# Tuning a minibinder against dihydrofolate reductase

The starting design is an 81-residue minibinder that lays two helices against its target, dihydrofolate reductase.

Target sequence: MFIMIGAMSKNNCVGKNNSLPWNIPSDLQFFKQNTERKTVIMGWNTYISLHQRPLPNRENIVLVKDDFQVDDLRGYKTDGFLFLTYGEIIDYELSMPEMEFFVIGGPKTWDLFRGKYDKAIISRVQVDIEDGDAFVADRCFEGLVLRNSVHPPNELDIVNDDYRYMIWYYQKK

Starting binder sequence: MKTPEEELEDAFQRFRGAALKALQIGIPGGRLSELYREVLRIYLKRKKAADEGDLEELIEEIEEILEEVEEMIEEFKREKR

Here is the predicted structure of the unmutated complex.
């Protein structure tokens, strides 16, 4: 199954200058709890923003264009990553019916998988970011229905978070 | 006794397990991605191959690629020592 996961402001902002517009350590812990020992799918810009370091204890897949060649990886750090096209990722998910594939961003990657998600897990950050440069299109949620809005789990330490947030759980209609 | 379809599934799962191990120990993703893409292409042929009685050929192809991944893992371990 495909699962959309990410954090975004009230106005769907997810970034500014290739960085998060906030520091929310408890949401990073929540993200880890959901994705650890699973498969994560990221776009090229997300791979670069991670400094080409794979998220530990996860299968890390970078989405690449259909005409991708191994020589295109020259000069990049590739250890711990798989580089697959959209069609290859779809085929992989179809071949593994019990496996969870988390699409972790960025905005173009989330948009590319629109209509493919079985679930979305969204940290809705309680701020409007007006000077951001990366936004999630509302169409990414097409075919999904918001089922629950809950507080972060009690075991997460929110003391150092820049902003409050709620966890929004979407599922397929 | 396993069917040829079950044997193909087992070969795919063994490949996936080896590839995950290679990723976890830090083997570079370039060649490994190529092998993964090739195994996916082979596996996608499974319905046509079942209709034509060719599943054994697909099993052998995946097992050859699995051997390459296993060899990559062993070579990487020797170089780390």
């Amino acid at each position: 199954m495909f699962i959309m996961i990410g954090a975004m402001s009230k106005n769907n902002c997810v970034g500014k200058n290739n960085s998060l517009p906030w520091n929310i350590p408890s949401d990073l812990q929540f993200f880890k709890q959901n994705t650890e020992r699973k498969t994560v799918i990221m776009g090229w810009n997300t791979y670069i923003s991670l400094h080409q370091r794979p998220l530990p204890n996860r299968e890390n897949i970078v989405l690449v264009k259909d005409d991708f060649q191994v020589d295109d990886l020259r000069g990049y750090k590739t250890d711990g990553f798989l580089f697959l096209t959209y069609g290859e990722i779809i085929d992989y998910e179809l071949s593994m019916p019990e496996m969870e594939f988390f699409v972790i961003g960025g905005p173009k990657t989330w948009d590319l998988f629109r209509g493919k998600y079985d679930k979305a897990i969204i940290s809705r950050v309680q701020v409007d970011i007006e000077d951001g440069d990366a936004f999630v299109a509302d169409r990414c949620f097409e075919g999904l229905v918001l089922r629950n809005s809950v507080h972060p789990p009690n075991e997460l330490d929110i003391v150092n978070d820049d902003y409050r947030y709620m966890i929004w759980y979407y599922q397929k209609k | 006794m396993k069917t040829p379809e079950e044997e193909l599934e087992d070969a795919f799962q063994r490949f996936r397990g080896a590839a995950l191990k290679a990723l976890q120990i830090g083997i570079p993703g370039g060649r490994l991605s190529e092998l993964y893409r090739e195994v996916l292409r082979i596996y996608l042929k499974r319905k046509k191959a079942a209709d034509e009685g060719d599943l054994e050929e697909l099993i052998e192809e995946i097992e050859e690629i699995l051997e390459e991944v296993e060899e990559m893992i062993e070579e990487f371990k020797r170089e780390k020592r």

On the binder's first helix, F12, Q13 and R16 gather around target M96, while L23 rests against target G80, F81 and L82. The second helix runs from G29, beside target T78, through S33, Y36 and R37 to L44, beside target D91. All structures and changes in binding described here come from computation, not measurement.

## G to V at position 29

What happens when valine replaces this glycine early in the second helix? The candidate is predicted to bind far more weakly than the start. G29 uses its backbone to hydrogen-bond with target T78, and with valine the binder cannot be placed reliably. A branched side chain may not fit where the chains approach so closely.

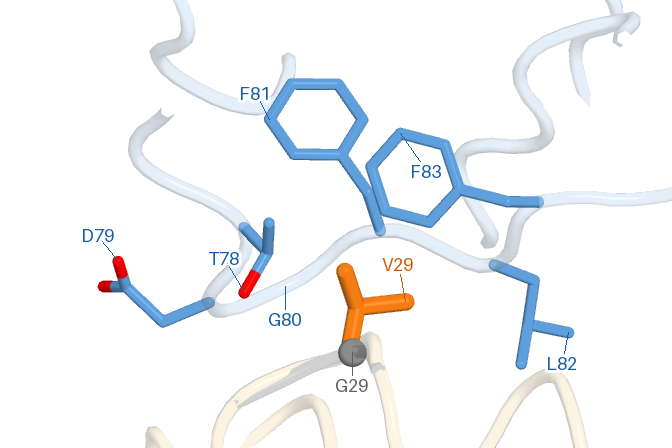
G (gray) to V (orange) at position 29, overlaid on the earlier pose, with target T78 through F83 in blue. Throughout, dashed lines are the polar contacts of just the one model drawn; the text follows the consensus of the predictions, so the two can differ.

## Y to V at position 43

Does it matter if this second-helix tyrosine shrinks to valine? The substitution is predicted to be neutral and is not kept. Y43 lies against target S95, which valine only grazes. Elsewhere, binder F12 gains contact with target Y92 while R16, G29 and L32 lose interactions, so the changes may offset one another.

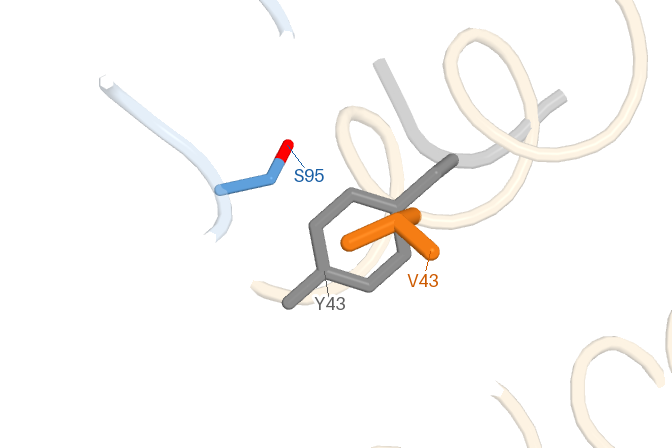
Y to V at position 43, with target S95.

## L to E at position 32

How does glutamate fare in place of this second-helix leucine? Predicted affinity falls sharply. L32 makes a nonpolar contact with target L82, whereas the candidate has no dependable docked arrangement. Partly burying a charge here is a plausible cost.

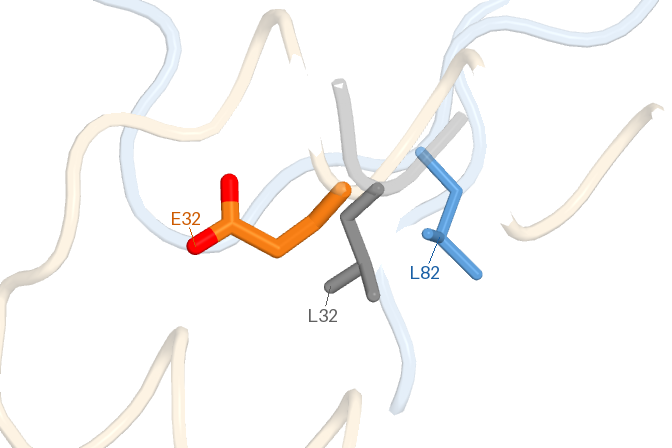
L to E at position 32, with target L82.

## E to Q at position 9, Q to K at position 13, L to V at position 44

What do these substitutions, two on the first helix and one on the second, do together? The candidate is predicted to bind much more tightly and becomes the running best. Q9 brushes target S95 and P97, where E9 had no steady partner. K13 still meets target M96, and V44 still meets target D91. Binder F12 gains target Y92, while R16 loses target M96 and L32 loses target L82.

The binder's net charge becomes more positive, which may suit this acidic surface, but no single substitution can take the credit.

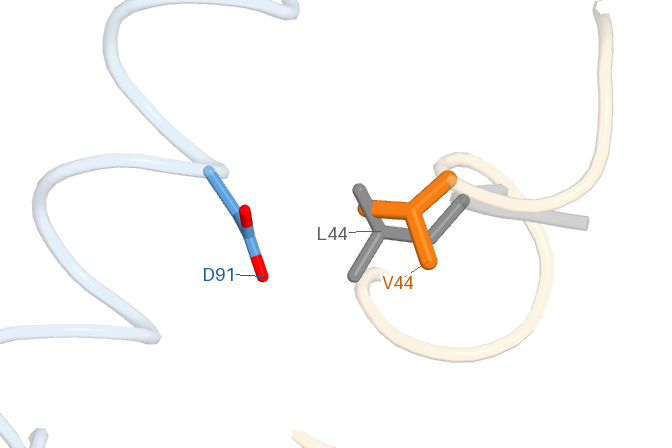
L to V at position 44, with target D91.

## S to Y at position 33

What follows when tyrosine replaces this second-helix serine? The candidate ranks far lower than the running best. S33 hydrogen-bonds to the backbone of target F83, and with tyrosine no trustworthy placement emerges. The ring is probably too bulky, and its hydroxyl too distant, to reproduce that bond.

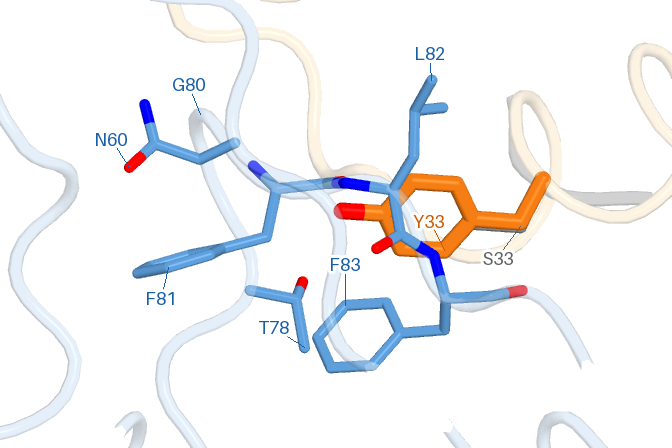
S to Y at position 33, overlaid on the earlier pose, with target N60, T78 and G80 through F83.

## R to M at position 37

Can methionine stand in for arginine in the middle of the second helix? The substitution is predicted to be strongly deleterious. R37 lies against target L84 and forms a salt bridge with target E88. Methionine touches target F68 and E88 but has no charge, which suggests that the ion pair matters.

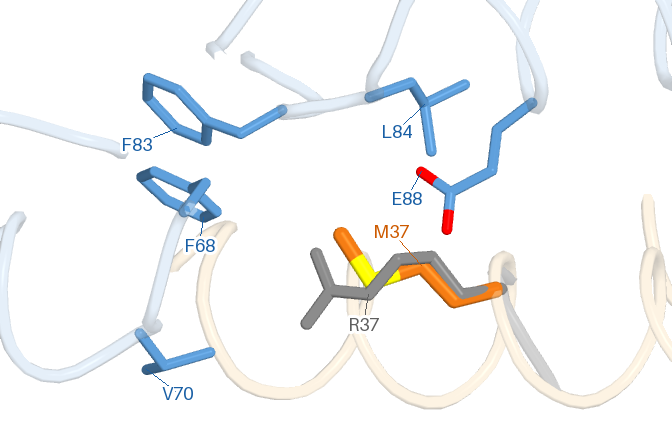
R to M at position 37, with target F68, L84 and E88.

## S to V at position 33

How does valine compare with serine here? This candidate is predicted to bind far worse. Valine contacts target V70 and F83 but cannot hydrogen-bond to the F83 backbone, and binder G29 loses a bond to target T78. Together with the tyrosine result, this points to a need for a small, polar side chain.

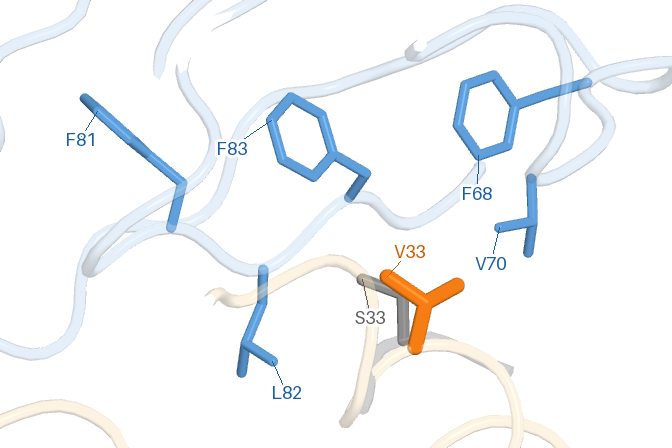
S to V at position 33, with target V70 and F83.

## R to Y at position 16, E to W at position 34, Y to L at position 43

What if two charged residues turn aromatic while a tyrosine becomes leucine? Predicted affinity falls steeply. Y16 lies against target Y92, M96 and M99, but lacks the salt bridge to target E59 and the hydrogen bond to Y92 that arginine makes in the running best. W34 loses touch with target V70, and L43 only skims target S95. Losing arginine's polar contacts may contribute, though the three effects cannot be separated.

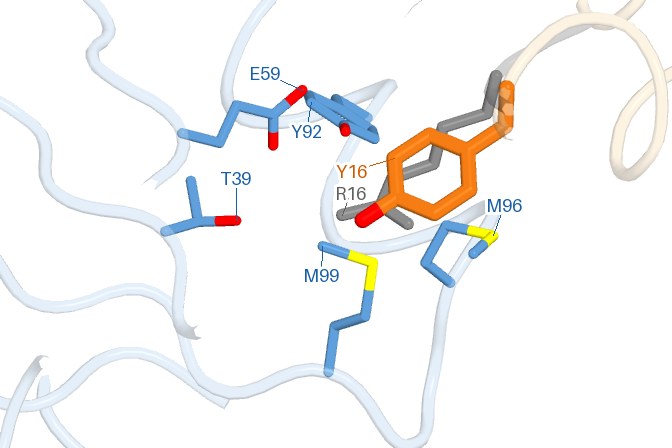
R to Y at position 16, with target E59, Y92, M96 and M99.

## K to V at position 13

What comes of shortening this first-helix lysine to valine? Predicted binding is about unchanged, and lysine stays. K13 reaches target M96, whereas valine has no lasting contact, so that interaction appears to contribute little.

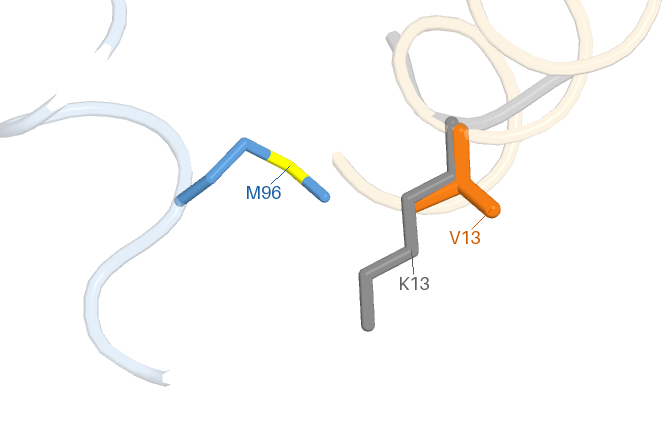
K to V at position 13, with target M96.

## Y to V at position 43, alongside Q9, K13 and V44

How does this substitution behave on the present running best? It is predicted to be beneficial and is carried forward. Full contact with target S95 again becomes a light touch, which does not explain the gain. Its earlier neutral result suggests that the surrounding sequence matters, perhaps the neighboring V44.

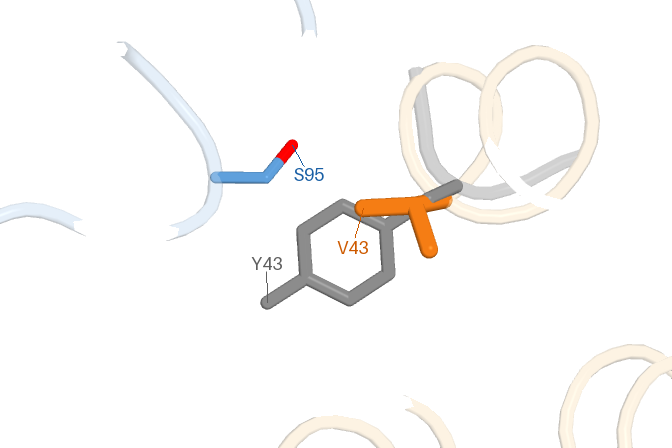
Y to V at position 43, with target S95.

## G to Y at position 29

What does an aromatic ring do in glycine's place? The candidate ranks far lower. Tyrosine gives up the backbone bonds to target T78, instead contacting target L73, L82 and F83 and hydrogen-bonding to the F83 backbone. The binder shifts, and although R16 and V43 gain contacts, Q9, F12 and K13 lose ones with target S95 or M96. Making room for the ring seems to unseat the first helix.

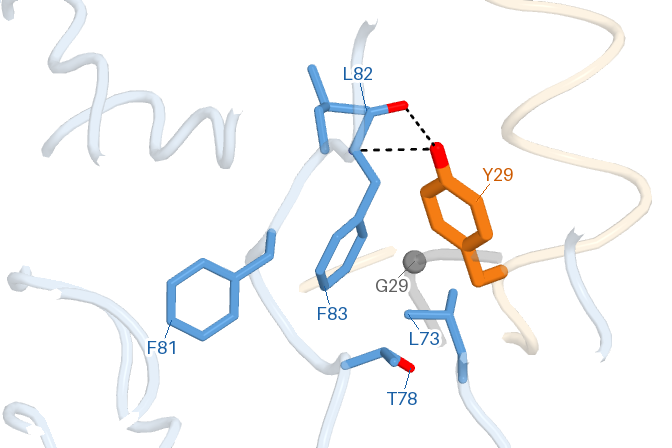
G to Y at position 29, with target L73, T78, L82 and F83.

## L to F at position 23

Does a larger hydrophobic residue suit this first-helix site? The candidate is predicted to bind more weakly. Phenylalanine meets target G80, F81 and L82 just as leucine does, so the contacts offer no explanation. Leucine's shape may simply fit better.

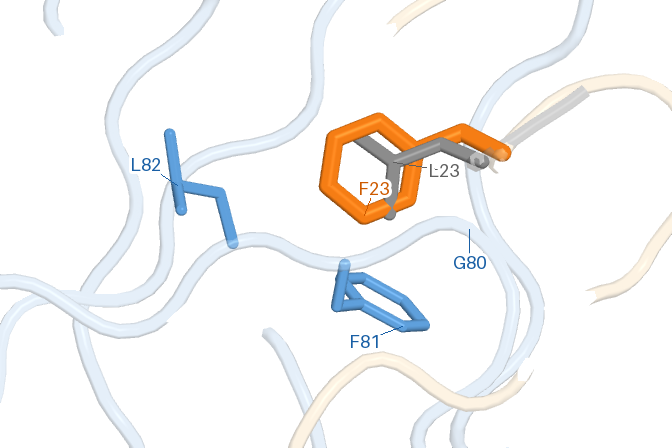
L to F at position 23, with target G80, F81 and L82.

## G to S at position 29

And if the glycine becomes serine? Predicted affinity falls, though less than with valine or tyrosine. Serine hydrogen-bonds to the backbone of target T78 and F81, but glycine's backbone-to-backbone bond disappears, and binder L23 loses target F81. Even a small side chain seems to disturb this close approach.

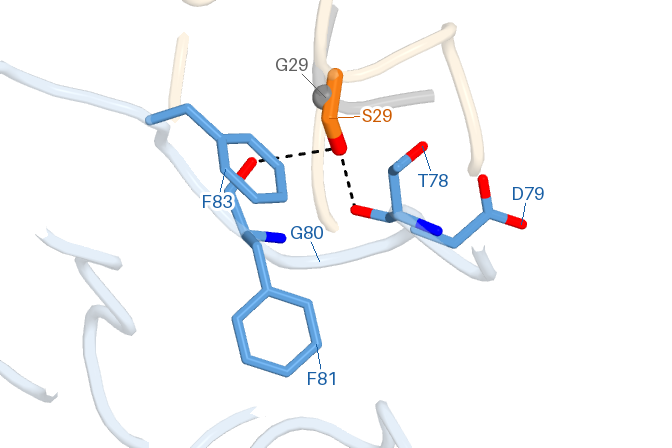
G to S at position 29, with target T78, F81 and F83.

## Y to F at position 36

What is the effect of removing this second-helix tyrosine's hydroxyl? The candidate is predicted to bind better and becomes the running best. The hydrogen bonds to target E59 and Y92 vanish, while the ring stays against target L82 and Y92. Those bonds may not have repaid the cost of taking the hydroxyl out of water.

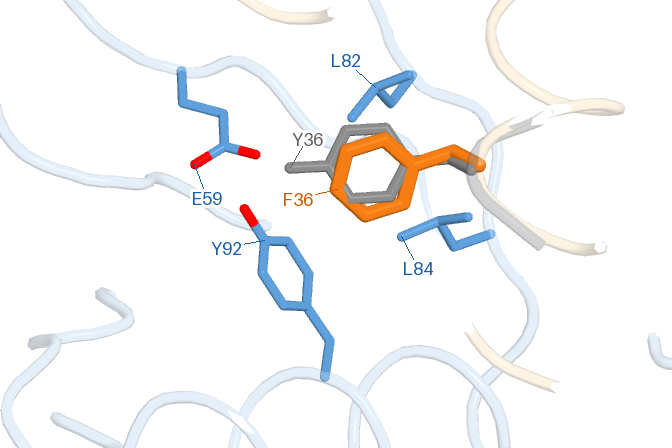
Y to F at position 36, with target E59, L82 and Y92.

## R to H at position 16, A to V at position 19, R to G at position 46

How does replacing two arginines and enlarging an alanine turn out? The combination is predicted to be neutral and is not adopted. On the first helix, H16 keeps the hydrogen bond to target Y92 but loses the salt bridge to target E59, and V19 gains contact with target L82. On the second, G46 gives up a glancing contact with target S95. Binder K47 also gains a bond to the backbone of target L94, so gains and losses may balance.

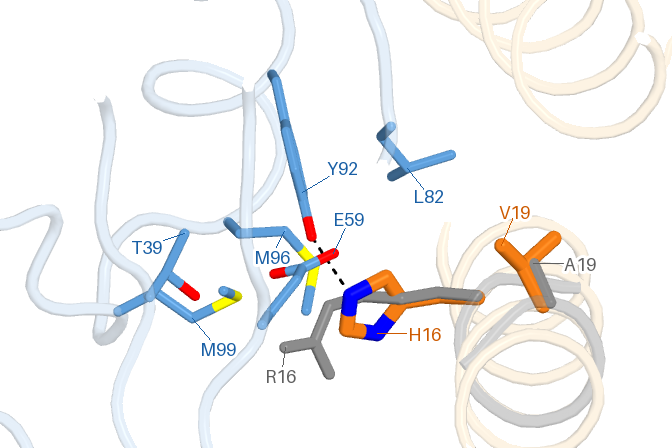
R to H at position 16 and A to V at position 19, with target E59, L82, Y92 and M99.

## The final design and what the target favors

The best design overall carries Q9, K13, F36, V43 and V44. It is predicted to bind far more tightly than the start, with a confidently modelled interface.

Final binder sequence: MKTPEEELQDAFKRFRGAALKALQIGIPGGRLSELFREVLRIVVKRKKAADEGDLEELIEEIEEILEEVEEMIEEFKREKR

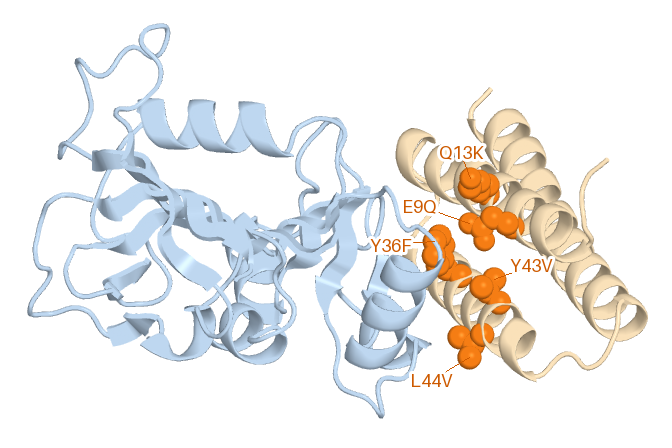
The final complex, with the target pale blue, the binder pale orange and side chains that differ from the start as orange spheres.

The predictions favor a binder that approaches the target's backbone closely, with glycine at position 29 bonding to target T78 and serine at position 33 bonding to target F83. They also favor arginine at position 37, opposite target E88. Position 16 suits a side chain that hydrogen-bonds to target Y92, as arginine and histidine do, although that evidence comes only from combined substitutions.

Around target L82 and Y92, the preference is for well-fitted nonpolar residues: leucine at binder position 23 and phenylalanine at 36. Position 13 is more forgiving, and valine at 43 is favored in the company of Q9, K13 and V44. The predictions argue against added bulk at 23, 29 or 33, a negative charge at 32, and loss of the positive charge at 37.